# Antibody Fv design against FliT

The target is FliT, a flagellar protein from Pseudomonadota.

Target sequence: MNQIFANLNKLENQMQAAFSNQSWDEVEGVDDSINQYCRELMSLVDRGQVDEADAKQAMDNVMALYRSLIELLKSRKDQAGSQLKRLQSEKEAIRQYSRSTFCK

The site is mostly helical, with a polar stretch near the N-terminus and a later stretch mixing leucines with charged residues.

Starting Fv: VH: EVQLQQSGTVLARPGTSVKMSCKASGYTFTYFYMHWVKQRPGQGLEWIGSIDPGDGETNYKQKFKGKAKLTAVTSASTAYMEVNSLTNEDSAVYYCTRQVGQGIPGYWGQGTLVTVSA VL: DIQMTQTTSSLSASLGDRVTIGCRASQDILIFLNWYQQKPDGAVRLLIYYADRLQSGVPSRFSGSGSGTHFSLTISNLEQEDIGTYFCHQSFSLPTTFGSGTKLEIK

Predicted structure:
Amino acid sequence: MNQIFANLNKLENQMQAAFSNQSWDEVEGVDDSINQYCRELMSLVDRGQVDEADAKQAMDNVMALYRSLIELLKSRKDQAGSQLKRLQSEKEAIRQYSRSTFCK
Amino acid sequence: EVQLQQSGTVLARPGTSVKMSCKASGYTFTYFYMHWVKQRPGQGLEWIGSIDPGDGETNYKQKFKGKAKLTAVTSASTAYMEVNSLTNEDSAVYYCTRQVGQGIPGYWGQGTLVTVSA
Amino acid sequence: DIQMTQTTSSLSASLGDRVTIGCRASQDILIFLNWYQQKPDGAVRLLIYYADRLQSGVPSRFSGSGSGTHFSLTISNLEQEDIGTYFCHQSFSLPTTFGSGTKLEIK
């Protein structure tokens, strides 16, 4: 239970490092892992097995990071379309869940 | 709502130690890192370090290694910082703050004033 | 360590003004720049994180911009409660570091 939040924090740090190093293969792998943990977190929320405020904050952190990284990619002349598409798709899935669950 | 209640003002003698507390409420204590920040009178904010309350792992700014000790008691939802071998340079307000993202202090306690005088 | 520079140490403005506070990083920190407000009584709160994302409960008259090494915080329609000191902060790498602060006063 509490490991999911610690693991998400570590993965966010890894994503920061991957962007800093322009290690796009690592970005893809970290994105897959974040997606897996976010989906598990959503399942825990749906089952009432984690505090909703904590889960919302964790999802907001991922959404904010992804939004900022997406804008950075868009501003670069050598922007790779596949990396942008992956991040946008994952951010939108989290956003839709958050809207339906927390903002009513 | 997230709240961090810090212990009261400390008047201390040089060469002694102080241990201050930060009681957390409104969230699951073990889910988020706790950070500590120092502010000398009339000066800016300086990061001291952080603790993962879930496993006790700590990170310190180099100058505070051996000077500050961060601990947490999960059953009490309370983080602690002990500052040893006090000098006038340790006179400051000390804040605890819960992170909201990697390395980002998000919710702040009211601060603990420590005054060291002979 | 990454140094955060706020060259303006104090700033005086009138109610309703638009105020911009600058911050520079000693190296590229991408978007990992945050802004804090410290009220005169010492209370500190997060305003902006990841350069431009508004923290929950913070008025929309606060906004952030920038990436890389140059960042700014803008306060539109300045209000009396905005008196305080504003710090930029990098969360790109440990140790995280704060700027020296910009004190904002109302004329």

Binder residues are marked VH or VL, and numbering is sequential along each chain. All structures and binding changes are computational predictions, with nothing measured at the bench. Each variant is built on and compared with the reference, the best design so far.

## VH Y107S

VH Tyr107, in CDR-H3, only grazes target Gln57. The predicted consequence of Y107S for complex formation is a large loss. The variant cannot be placed with confidence. So slight a contact hardly explains this, though the ring may support the loop.

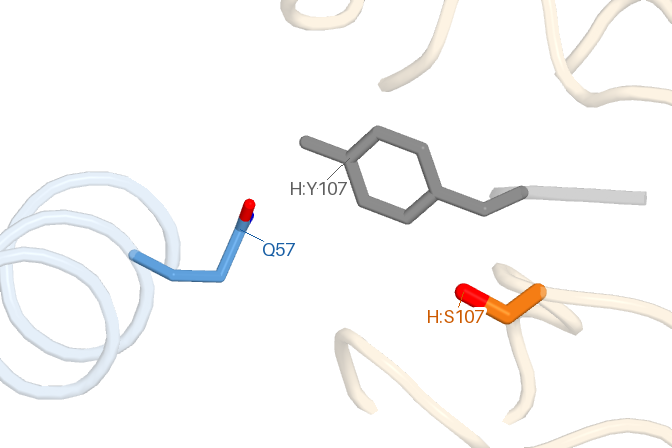
VH Y107S near target Gln57, with the old side chain gray, the new one orange and target residues blue. Each close-up shows one of several predicted models, with close polar atoms joined by dashes; the text follows the consensus of the predictions, so the two can differ.

## VL S91R

VL Ser91, in CDR-L3, makes marginal contact with target Gln16. Once S91R is made, the modelled interaction is undermined. No reliable pose emerges, perhaps because a long, charged side chain does not fit here.

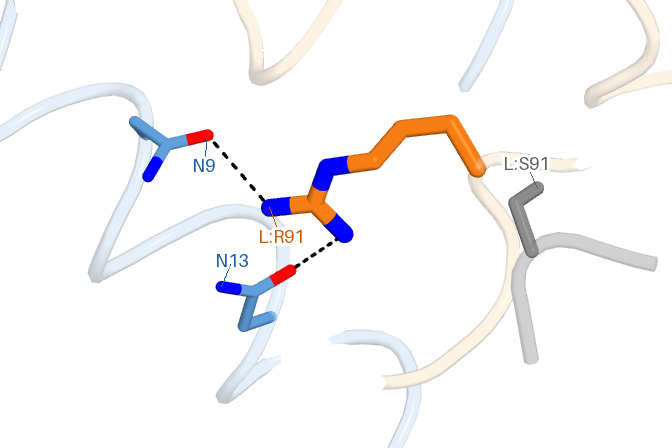
VL S91R with target Asn9 and Asn13.

## VH Q102N

VH Gln102, in CDR-H3, hydrogen-bonds to target Asn9 and rests against Asn13. With Q102N, the binder is expected to bind much more tightly, and this variant becomes the reference.

VH Asn102 packs against target Asn9 and Asn13 and hydrogen-bonds to Asn13 and Gln16, with a backbone bond to Glu12. The shorter amide probably lets the loop settle against this polar helix face.

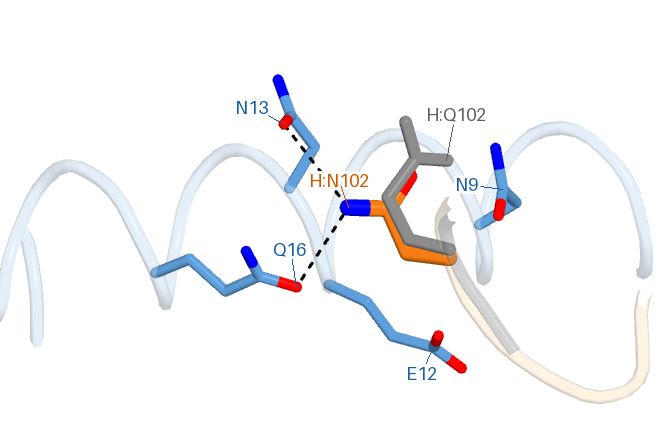
VH Q102N with target Asn9, Glu12, Asn13 and Gln16.

## VL F32Q

VL Phe32, in CDR-L1, lies against target Gln16 and Leu65. For F32Q, the computed effect on complex formation is a large loss. No dependable pose is found. A flexible, polar glutamine probably cannot replace the ring's hydrophobic packing.

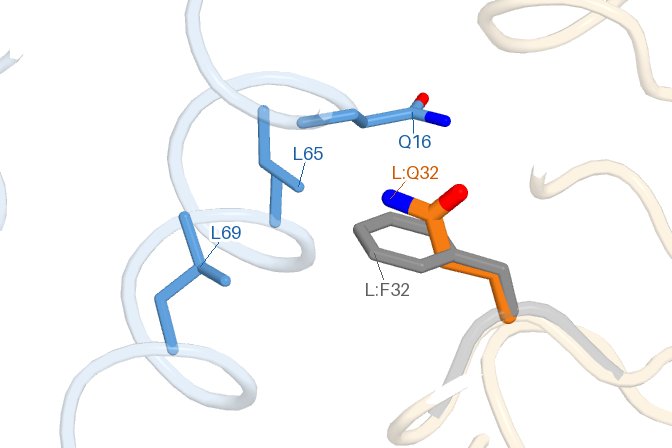
VL F32Q laid onto the reference pose, with target Gln16, Leu65 and Leu69.

## VH Y31N

VH Tyr31, in CDR-H1, packs against target Met1, Asn2, Phe5 and Asp54. Once Y31N is made, the predicted interaction is strengthened, and the mutation joins the reference.

VH Asn31 still touches target Phe5 and now hydrogen-bonds to Asp54, while VL Ile31 and VL Phe32 reach target Leu69. A compact hydrogen-bond donor seems to suit this spot better than a bulky ring.

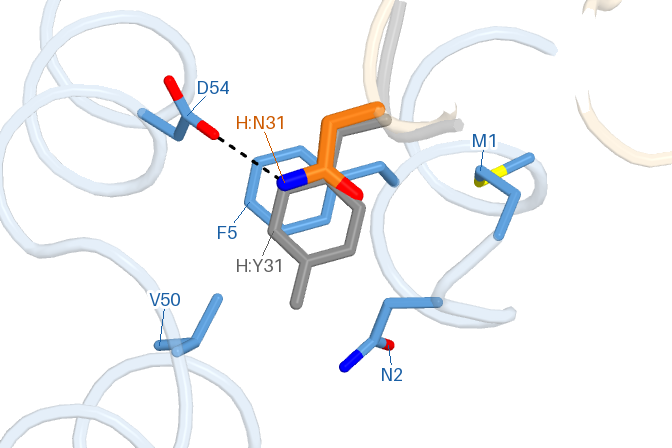
VH Y31N with target Met1, Asn2, Phe5, Val50 and Asp54.

## VH V100D

VH Val100, in CDR-H3, sits against target Gln57. With V100D, the binder is expected to bind less tightly.

The aspartate keeps that contact and adds a backbone hydrogen bond to target Asn61. However, VH Asn102 loses its bond to target Glu12, and CDR-L1 loses packing on target Phe19 and Leu69. Partly burying an unpaired charge may unsettle the interface.

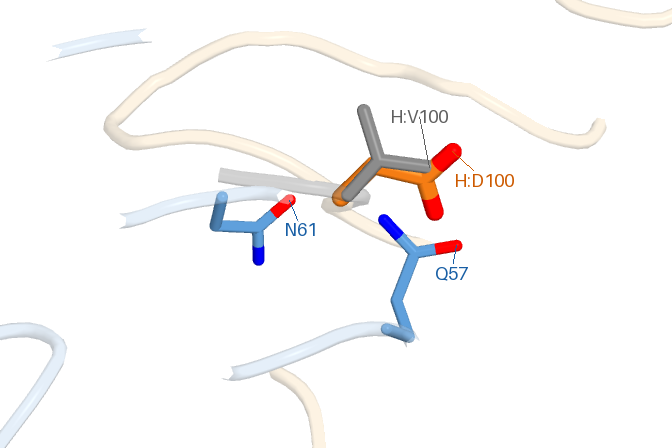
VH V100D with target Gln57 and Asn61.

## VL R53I

VL Arg53, in CDR-L2, forms a salt bridge with target Glu71, hydrogen-bonds to Ser68 and touches the like-charged Arg67. R53I makes no appreciable difference to predicted complex formation, and the reference stands.

The isoleucine packs against target Ala64 and Arg67. Relief from repulsion may offset the lost polar bonds.

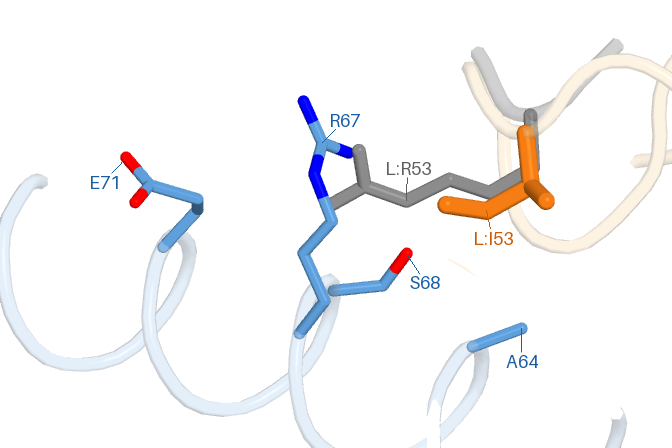
VL R53I with target Ala64, Arg67, Ser68 and Glu71.

## VL D52S

VL Asp52, in CDR-L2, lies close to target Glu71, another negative charge. Once D52S is made, the modelled interaction is strengthened, making this the new reference.

The serine hydrogen-bonds to target Glu71, and trading repulsion for attraction is the likely reason. Elsewhere, VL Tyr50 gains a hydrogen bond to target Glu12, while VH Asn102 loses its bond to target Gln16.

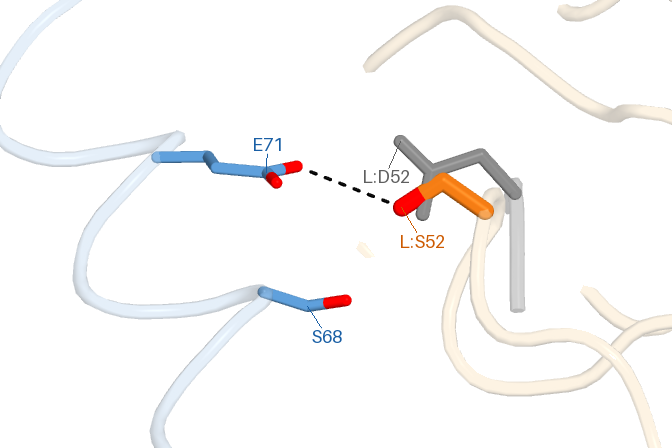
VL D52S with target Ser68 and Glu71.

## VL I31E

VL Ile31, in CDR-L1, packs against target Ser68 and Leu69. With I31E, the binder is expected to bind far less tightly.

The pose shifts. The glutamate pairs with target Arg67 and CDR-H2 aspartates with target Lys10, but VH Thr28 and VH Arg98 lose their hydrogen bonds to target Asp54 and Gln57. A charge probably fits poorly beside the leucine, and the new salt bridges do not compensate.

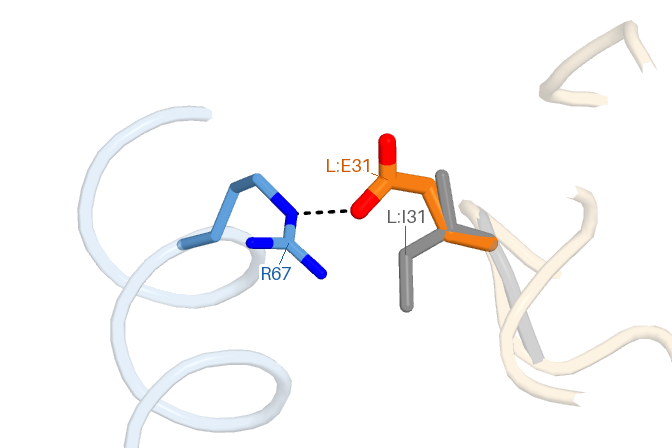
VL I31E with target Arg67, the reference binder laid onto the new pose.

## VL D28E

VL Asp28, in CDR-L1, forms a salt bridge with target Arg76. D28E leaves predicted complex formation about the same and is not kept. Glutamate makes the same bridge, suggesting that either length of acid serves.

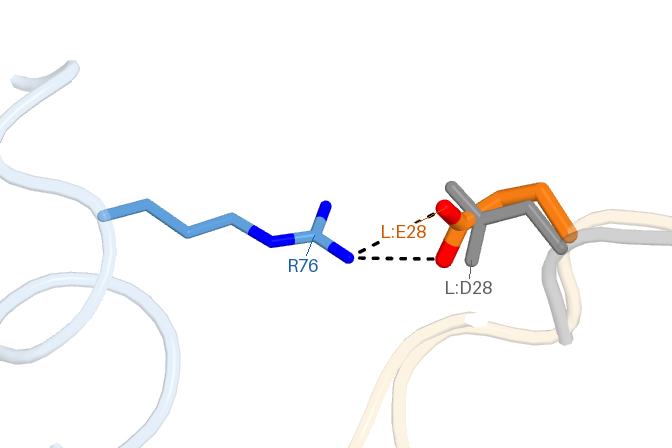
VL D28E with target Arg76.

## VH N31S

VH Asn31 touches target Phe5 and hydrogen-bonds to Asp54. Once N31S is made, the computed interaction is preserved, and the reference keeps asparagine. Serine retains both contacts, consistent with a preference for a small, neutral donor.

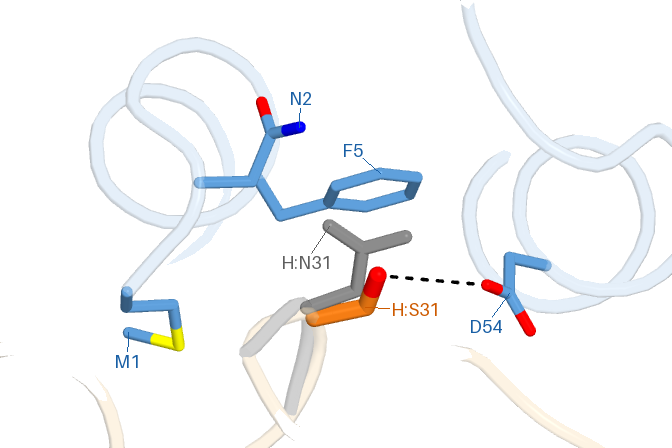
VH N31S with target Met1, Asn2, Phe5 and Asp54.

## VL R53K

VL Arg53 contacts target Ala64, Arg67, Ser68 and Glu71. With R53K, the binder is expected to bind about as tightly, so arginine stays. Lysine keeps only the packing on Ala64. As with isoleucine, the salt bridge appears dispensable, perhaps because repulsion from target Arg67 cancels its benefit.

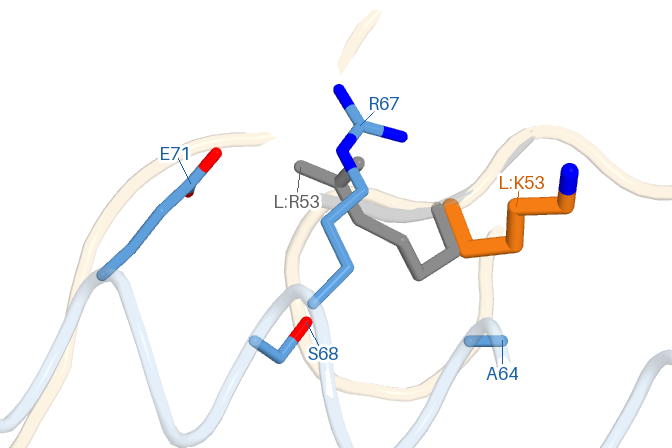
VL R53K with target Ala64, Arg67, Ser68 and Glu71.

## VH T28V

VH Thr28, in CDR-H1, hydrogen-bonds to target Asp54 through side chain and backbone. T28V has no clear effect on modelled complex formation and is not carried forward. Valine keeps the backbone bond and packs against target Asp51, which may make up for the missing hydroxyl.

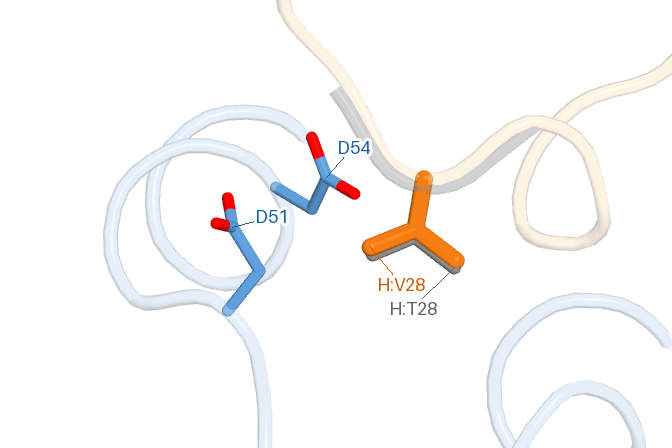
VH T28V with target Asp51 and Asp54.

## VH Y33Q

VH Tyr33, in CDR-H1, rests against target Asn9. Once Y33Q is made, the predicted interaction holds steady, and the reference is unchanged. Glutamine only brushes Asn9, so this packing probably contributes little.

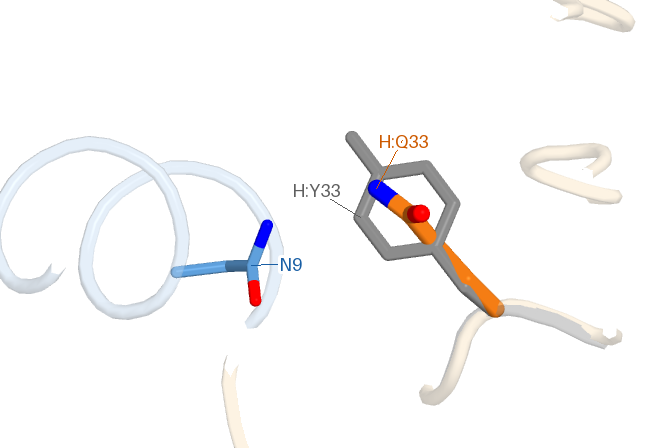
VH Y33Q with target Asn9.

## VH N31D

VH Asn31 lies against target Phe5 and hydrogen-bonds to Asp54. With N31D, the binder is expected to bind much less tightly.

The pose moves. The aspartate still touches target Phe5 and makes a backbone-to-backbone bond with Ala6, but both it and VH Thr28 lack hydrogen bonds to target Asp54. Since asparagine and serine work here, repulsion between the acids is the likely cause.

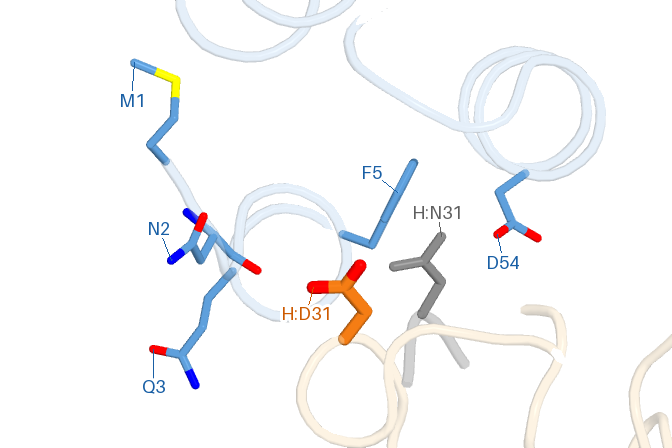
VH N31D with target Met1, Asn2, Gln3, Phe5 and Asp54.

## The resulting design

The best design carries VH Y31N/Q102N and VL D52S. Its interface is confidently modelled, and it is predicted to bind far better than the starting Fv.

Final Fv: VH: EVQLQQSGTVLARPGTSVKMSCKASGYTFTNFYMHWVKQRPGQGLEWIGSIDPGDGETNYKQKFKGKAKLTAVTSASTAYMEVNSLTNEDSAVYYCTRQVGNGIPGYWGQGTLVTVSA VL: DIQMTQTTSSLSASLGDRVTIGCRASQDILIFLNWYQQKPDGAVRLLIYYASRLQSGVPSRFSGSGSGTHFSLTISNLEQEDIGTYFCHQSFSLPTTFGSGTKLEIK

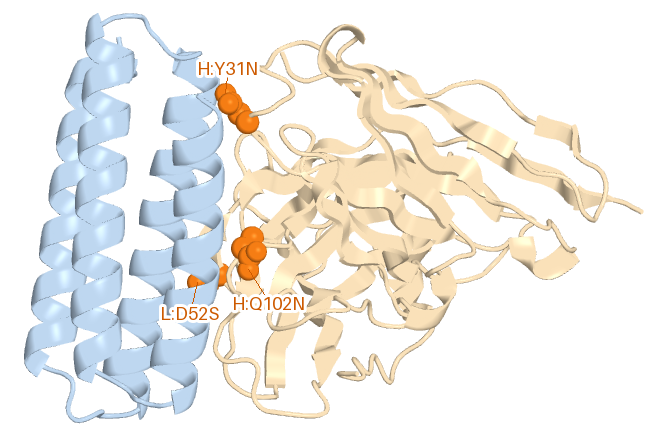
The final complex, with FliT pale blue, the binder pale orange and the mutated side chains as orange spheres.

## What FliT wants from a binder

The predictions favor compact, neutral hydrogen-bonding residues facing the target's polar patches: asparagine at VH 102 against Asn9 and Glu12, asparagine or serine at VH 31 against Asp54, and serine at VL 52 against Glu71.

They also favor hydrophobic packing, with VL Ile31 on target Leu69, VL Phe32 on target Leu65 and VH Val100 on target Gln57. VH Tyr107 and VL Ser91 are best retained despite their slight contacts. VH 28, VH 33, VL 28 and VL 53 tolerate the substitutions tried.

The changes to avoid, by these predictions, are acids facing target Asp54 or Glu71, charged or polar replacements at the hydrophobic positions, and arginine at VL 91.